A small alanine on one strand of the target sits at the heart of this site, where the starting nanobody pairs with it backbone to backbone. The target is an antibiotic biosynthesis monooxygenase family protein from Pseudomonadota. All structures here are modelled, so every effect on binding is a prediction, not a measurement.

Target sequence: MDETSPVERQLAAEAAPAVLINLLTLDGADKARFPEAWTGDARFMRRQPGIIPTQLHRAIGESPTCLNHALWESTGTFRAAFTHPEFTARLSAYPSTAVASLHLFQQVAANGICAG

Starting nanobody: QVQLQESGGGLVQAGGSLRLSCAASGGISSLKYMAWFRQAPGKAREFAAGIRIANDRTDYEDSVKGRFTISRDNAKNTMYLQMNSLKPEDTAVYYCAAAPMAYSRGYISSLLFAYWGKGTQVTVSS

A model of the two together, with the target as the first chain:
Amino acid sequence: MDETSPVERQLAAEAAPAVLINLLTLDGADKARFPEAWTGDARFMRRQPGIIPTQLHRAIGESPTCLNHALWESTGTFRAAFTHPEFTARLSAYPSTAVASLHLFQQVAANGICAG
Amino acid sequence: QVQLQESGGGLVQAGGSLRLSCAASGGISSLKYMAWFRQAPGKAREFAAGIRIANDRTDYEDSVKGRFTISRDNAKNTMYLQMNSLKPEDTAVYYCAAAPMAYSRGYISSLLFAYWGKGTQVTVSS
């Protein structure tokens, strides 16, 4: 069997909780439009089962990069929301130059530093 | 609703060529990325080639790079896959897929594509 991508394996896996990191690159002219499109998505996602806070970040300076960070109760709740037809429909609002690089993570506890 | 229709599959000798087509219709203005996936017998569906609608930038799986060329005709809303130097291991059902977001090559998953064609069989005999 051919090797599947890491993201494909993550979306099929069972893990809880799951941290979504989604790095988006854009043409510089489109960077200003990105927060509006994301806000529509975020309102939909906030109503879905299993989401905990989400935060959009913009790269400092002229870098054409944005970062979405979200915590989900599980990979399953993320997958259900991400494949929802309403979410799919909202993706059309994003600038056409947006390119997503998403990945799922688990938090790791480091004693005295961060609670996993 | 976006609809995708593949054509151009068939039987071909090793070393031969085929050109697949995928005609898109419906709400196609929402599409940002189109791709070809393939599924060989007994294997998972795998990414083969993709193209970004905004600028026609292409991505290829390593096993097809240099042999396959993805392209688009925007006026016809049609994507193509030119497959040259075909090998028996290229035998698969080839699916046209489309997404309302573009993804970088290392982050592509079949689960991120919202729209799929029914597939077209490509058989490469030795």
């Amino acid at each position: 069997m051919d090797e599947t991508s890491p993201v494909e394996r993550q979306l099929a896996a069972e893990a809880a909780p799951a941290v979504l990191i989604n790095l988006l690159t854009l043409d510089g002219a489109d960077k200003a439009r990105f927060p509006e499109a994301w806000t529509g998505d975020a309102r939909f996602m906030r109503r879905q089962p299993g989401i905990i806070p989400t935060q959009l970040h913009r790269a400092i300076g002229e870098s054409p990069t944005c970062l979405n960070h979200a915590l989900w109760e599980s990979t399953g709740t993320f997958r259900a929301a991400f494949t929802h037809p309403e979410f799919t429909a909202r993706l059309s609002a994003y600038p056409s130059t947006a390119v997503a690089s998403l990945h799922l993570f688990q938090q790791v506890a480091a004693n005295g530093i961060c609670a996993g | 609703q976006v609809q995708l229709q593949e054509s151009g599959g068939g039987l071909v000798q090793a070393g031969g060529s085929l050109r697949l087509s995928c005609a898109a219709s419906g709400g196609i203005s929402s599409l940002k990325y189109m791709a070809w996936f393939r599924q060989a017998p007994g294997k998972a569906r795998e990414f083969a080639a993709g193209i970004r609608i905004a600028n026609d930038r292409t991505d290829y799986e390593d096993s097809v790079k240099g042999r396959f060329t993805i392209s688009r005709d925007n006026a016809k809303n049609t994507m193509y896959l030119q497959m040259n130097s075909l090998k028996p291991e290229d035998t698969a059902v080839y699916y046209c897929a489309a997404a309302p977001m573009a993804y970088s090559r290392g982050y592509i998953s079949s689960l991120l594509f919202a729209y799929w064609g029914k597939g077209t069989q490509v058989t490469v005999s030795s």

Numbering runs sequentially along each chain, without an antibody scheme. Every replacement is in the binder, and each mutant is built on and compared with the incumbent, the best design so far.

Problem: Tyr107 in CDR3 rests against target Val7, Ser101, Leu102 and His103. What does Tyr107 to Val do?

Solution: The mutant scores level with the incumbent and is set aside. Valine keeps all those contacts except target His103, suggesting that the ring is dispensable.

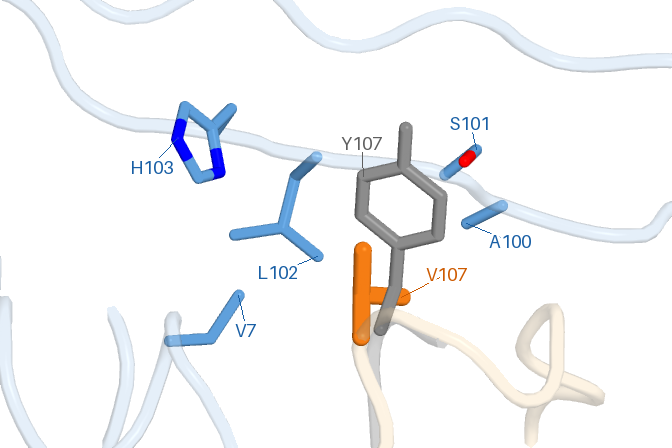
Tyr107 to Val by target Val7 and Ser101 to His103, with the old side chain gray, the new one orange and target residues blue. In every panel, a dashed line is a polar contact in that particular model; the text counts only contacts that most of the models share.

Problem: Ser30 in CDR1 grazes target Ser92, while Ser104 in CDR3 hydrogen-bonds to target Ala100 and Ser101. What follows from Ser30 to Gly, Ser104 to Pro and Tyr107 to Val together?

Solution: A predicted gain makes this the incumbent. Pro104 trades its hydrogen bonds for packing on target Ser101, binder Lys32 gains contacts with target Leu91 and Tyr94, and hydrogen bonds to target Glu8 disappear. Proline may stiffen the loop, though this mutant cannot apportion credit.

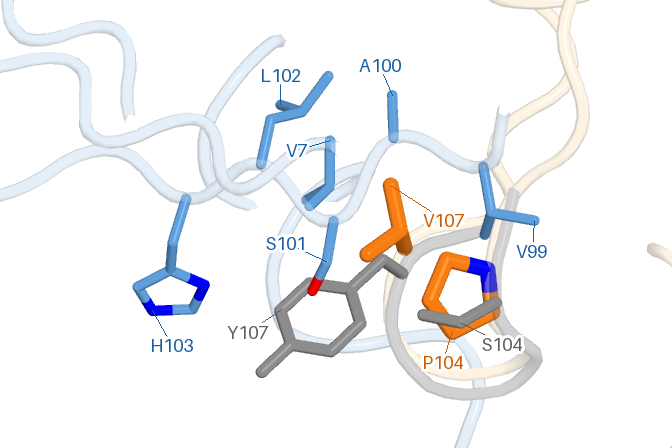
Tyr107 to Val and Ser104 to Pro near target Val7 and Val99 to His103.

Problem: Gly30 skims target Ser92, Arg52 in CDR2 leans on target Val99, and Tyr103 in CDR3 covers target Ala100. How do Gly30 to Ser, Arg52 to Lys and Tyr103 to Ser fare?

Solution: They score far below the incumbent. The model cannot place the binder reliably, so contacts offer no explanation.

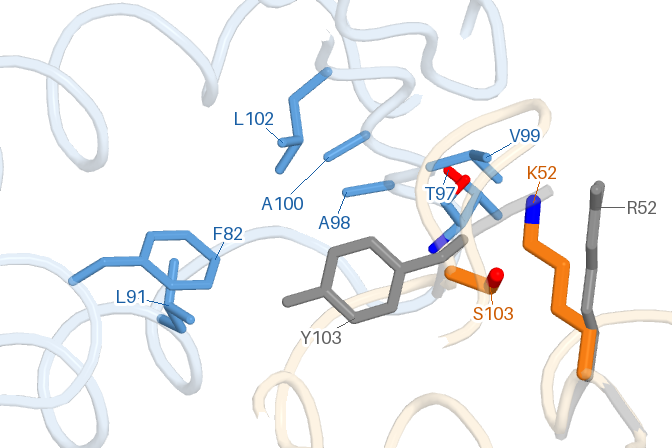
Tyr103 to Ser and Arg52 to Lys, laid onto the incumbent's pose, near target Leu91, Val99 and Ala100.

Problem: Ser110 in CDR3 only brushes target Glu8. What comes of Ser110 to Arg?

Solution: The prediction hardly moves, and serine stays. Arginine forms a salt bridge with target Glu8, but the cost of shedding water may cancel that attraction.

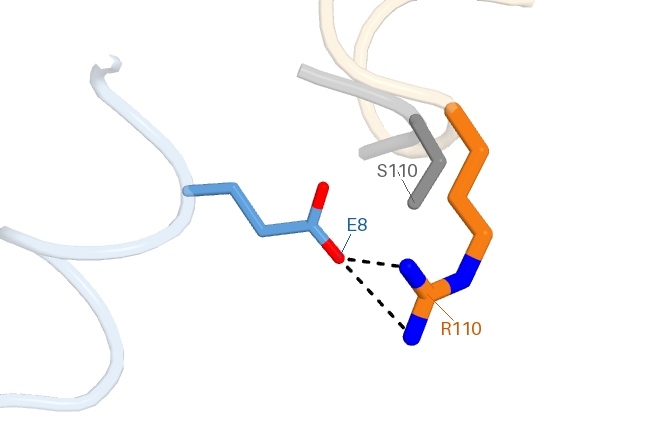
Ser110 to Arg beside target Glu8.

Problem: Pro104 lies against target Ser101. What about Pro104 to Ala?

Solution: This is a predicted loss. Alanine keeps that packing and restores the backbone hydrogen bond to target Ala100, while binder Lys32 stops packing on target Tyr94. Proline's restraint on the loop is probably worth more than the bond.

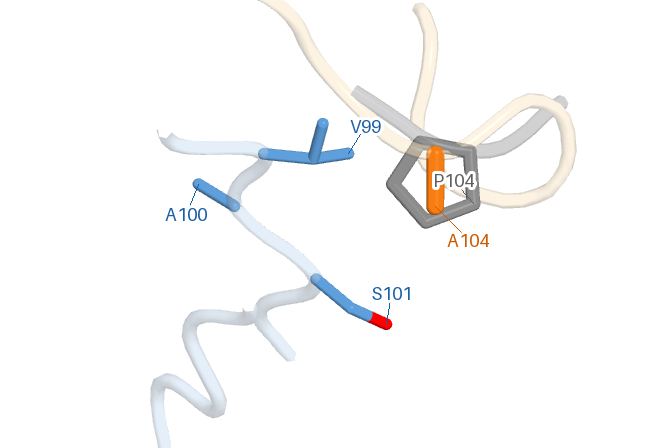
Pro104 to Ala beside target Val99, Ala100 and Ser101.

Problem: Leu112 in CDR3 touches target Phe82. How does Leu112 to Phe compare?

Solution: It scores above the incumbent and takes its place. The ring meets target Val7, Leu11 and Leu102 instead, and binder Gly106 gains backbone hydrogen bonds to target Ser5 and Val7. The larger side chain likely fills this hydrophobic patch better, although binder Leu111 loses target Thr83.

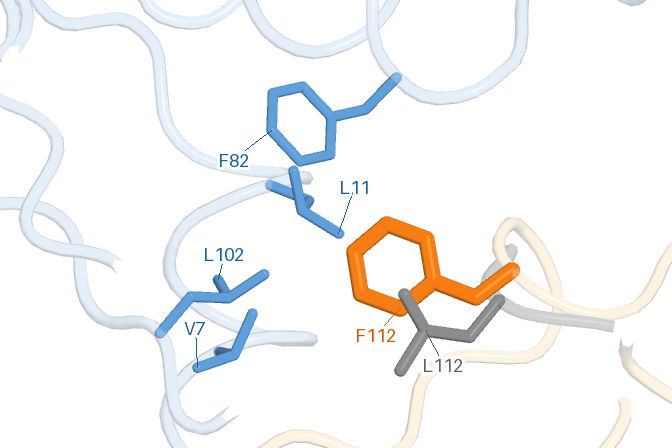
Leu112 to Phe among target Val7, Leu11, Phe82 and Leu102.

Problem: Tyr103 covers target Ala100, and Arg105 in CDR3 just reaches target Ser5. What happens with Tyr103 to Trp and Arg105 to Lys?

Solution: The pair scores below the incumbent. Tryptophan still meets target Ala100, but lysine holds no lasting contact. Either the bulkier ring or the missing guanidinium group could be responsible.

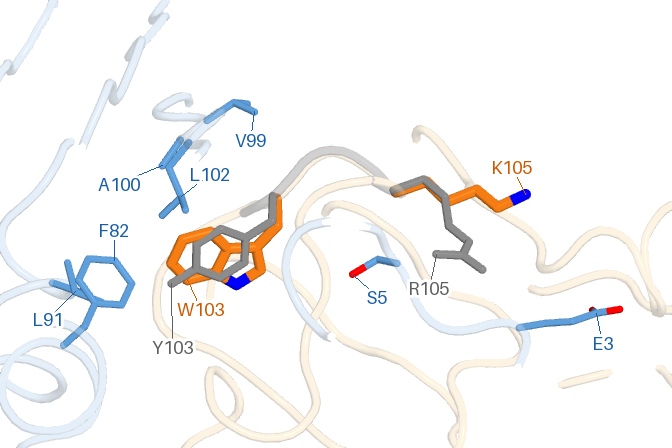
Tyr103 to Trp and Arg105 to Lys near target Glu3, Ser5 and Ala100.

Problem: Arg52 rests on target Val99, and Pro104 on target Val99 and Ser101. What do Arg52 to Pro and Pro104 to Arg bring?

Solution: A large predicted loss results. Pro52 falls out of contact, and binder Ala54 leaves target Thr97. Arg104 packs on target Ser101 and bonds to the target Ala100 backbone. A weaker CDR2 grip and a looser CDR3 may both contribute.

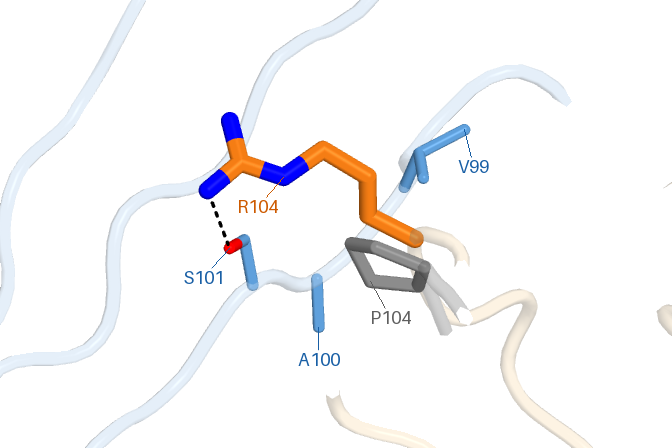
Pro104 to Arg beside target Val99, Ala100 and Ser101.

Problem: With its ring against target Ala100, what does Tyr103 to Ser do alone?

Solution: The mutant falls far below the incumbent and has no dependable pose. This replacement could therefore account for the earlier triple mutant's loss. The ring presumably buries hydrophobic surface or braces CDR3 in a way serine cannot.

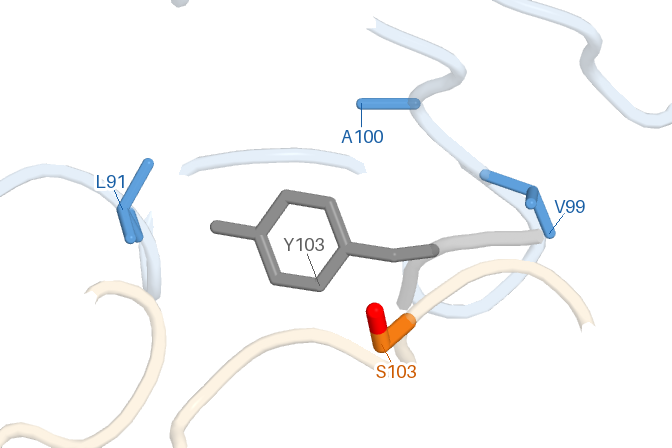
Tyr103 to Ser near target Leu91, Val99 and Ala100.

Problem: Tyr103 and Pro104 line the target strand from Val99 to Ser101, and the backbone of Ile108 in CDR3 bonds to target Ser5. How do Tyr103 to Phe, Pro104 to Val and Ile108 to Tyr perform?

Solution: The predicted loss is large. No trustworthy pose emerges, so the cause is unclear, but keeping an aromatic ring at binder position 103 does not suffice here.

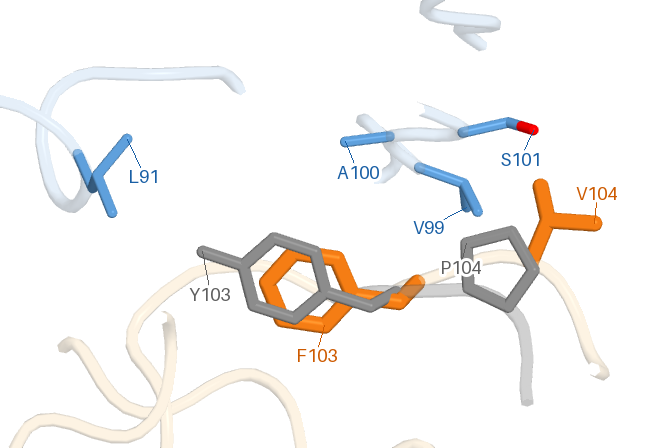
Pro104 to Val and Tyr103 to Phe near target Leu91 and Val99 to Ser101.

Problem: Ile108 bonds to target Ser5, and its neighbour Ser109 touches target Glu8. What follows Ile108 to Leu with Ser109 to Pro?

Solution: This mutant scores far below the incumbent. Pro109 still touches target Glu8, but the binder shifts: Leu108 and Gly106 lose their bonds to target Ser5, and CDR2 loses target Thr97 and Val99. The replacements may bend the loop out of register.

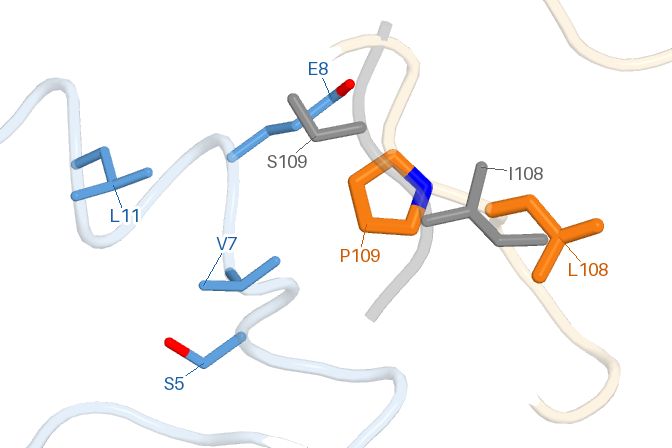
Ser109 to Pro and Ile108 to Leu near target Ser5, Val7, Glu8 and Leu11.

Problem: In CDR3, Pro100 contacts target Thr88 and Leu91, while Gly106 bonds through its backbone to target Ser5 and Val7. What is the effect of Pro100 to His and Gly106 to Tyr?

Solution: The pair brings a predicted gain and becomes the incumbent. His100 meets target Leu91 and Ser92. Tyr106 keeps both bonds, packs against target Pro6, Val7 and His103, and hydrogen-bonds to the target Leu102 backbone, while binder Phe112 loses that leucine. Tyrosine's added surface is the likelier cause, though it is not tested alone.

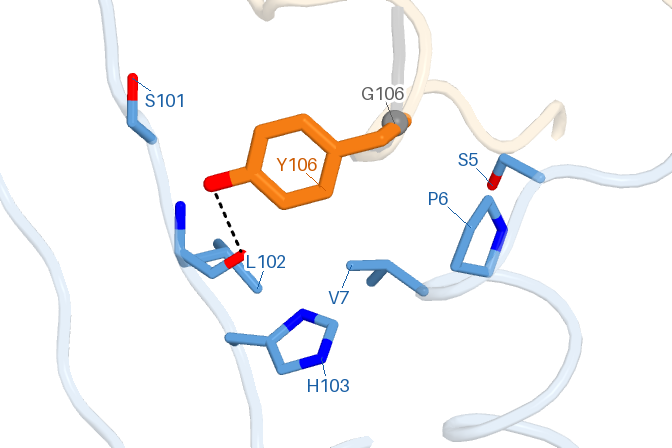
Gly106 to Tyr among target Ser5, Pro6, Val7, Leu102 and His103.

Problem: Gly30 grazes target Ser92. In CDR3, Met101 nestles among target Leu91, Tyr94 and Ala98 to Ala100, and Val107 meets target Val7, Ser101 and Leu102. What about Gly30 to Asp, Met101 to Leu and Val107 to Phe?

Solution: Together they give a large predicted loss. Asp30 packs on target Ser92 and Phe107 adds target His103, but Leu101 misses target Leu91 and Val99, and binder Lys32 loses target Leu91 and Tyr94. Branched leucine may fit worse than flexible methionine, or aspartate may distract the lysine.

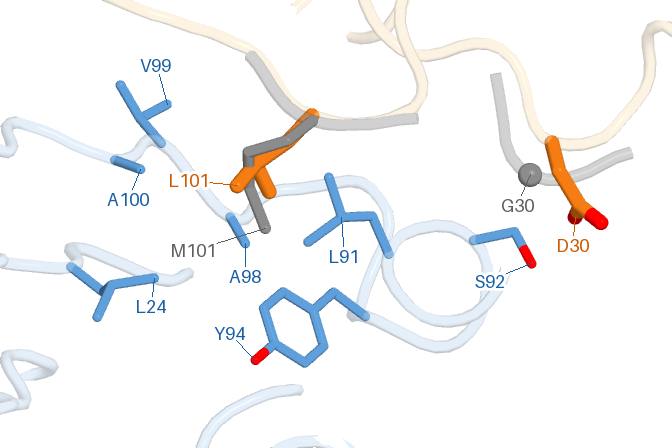
Met101 to Leu and Gly30 to Asp near target Leu91, Ser92, Tyr94 and Ala98 to Ala100.

Problem: Ala114 in CDR3 makes only faint contact with target Thr88. Does Ala114 to Pro matter?

Solution: The two designs score alike, so alanine remains. Proline's contact is just as faint, as might be expected at the rim of an interface.

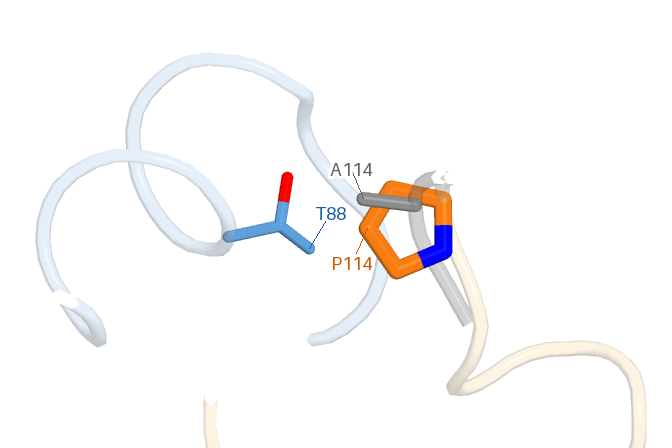
Ala114 to Pro beside target Thr88.

Problem: Gly30 skims target Ser92, and His100 rests on target Leu91 and Ser92. Where do Gly30 to Ser and His100 to Leu lead?

Solution: There is no clear predicted change, and the incumbent stands. Ser30 packs on target Ser92, and Leu100 on target Thr88 and Leu91. Both positions seem tolerant, unless their effects cancel.

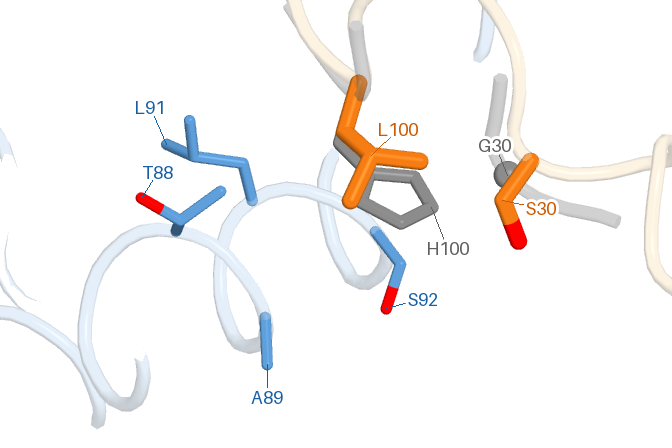
His100 to Leu and Gly30 to Ser near target Thr88, Leu91 and Ser92.

The best design overall carries Ser30 to Gly, Pro100 to His, Ser104 to Pro, Gly106 to Tyr, Tyr107 to Val and Leu112 to Phe. It scores far above the start, with a confidently modelled interface.

Final nanobody: QVQLQESGGGLVQAGGSLRLSCAASGGISGLKYMAWFRQAPGKAREFAAGIRIANDRTDYEDSVKGRFTISRDNAKNTMYLQMNSLKPEDTAVYYCAAAHMAYPRYVISSLFFAYWGKGTQVTVSS

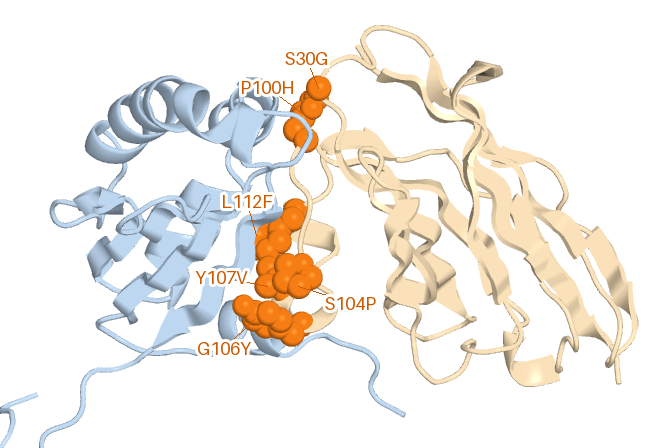
The final complex, with the target pale blue, the binder pale orange and side chains that differ from the start as orange spheres.

The predictions favor a CDR3 laid along the target strand, with binder Ala102 paired to the target Ala100 backbone, tyrosine at binder position 103 and proline at 104. Phenylalanine at 112 suits the hydrophobic patch around target Val7 and Leu11. Less directly, they support binder Tyr106 against target Pro6 and His103, Met101 between target Leu91 and Tyr94, and Lys32 and Arg52 holding the stretch from target Leu91 to Val99.

Binder positions 107, 110 and 114 tolerate the single replacements tried, and neither a salt bridge nor an extra hydrogen bond guarantees a predicted gain. The models disfavor serine at binder position 103 and alanine at 104, along with combinations that pull CDR2 off target Val99, Lys32 off target Tyr94, or the CDR3 backbone off target Ser5.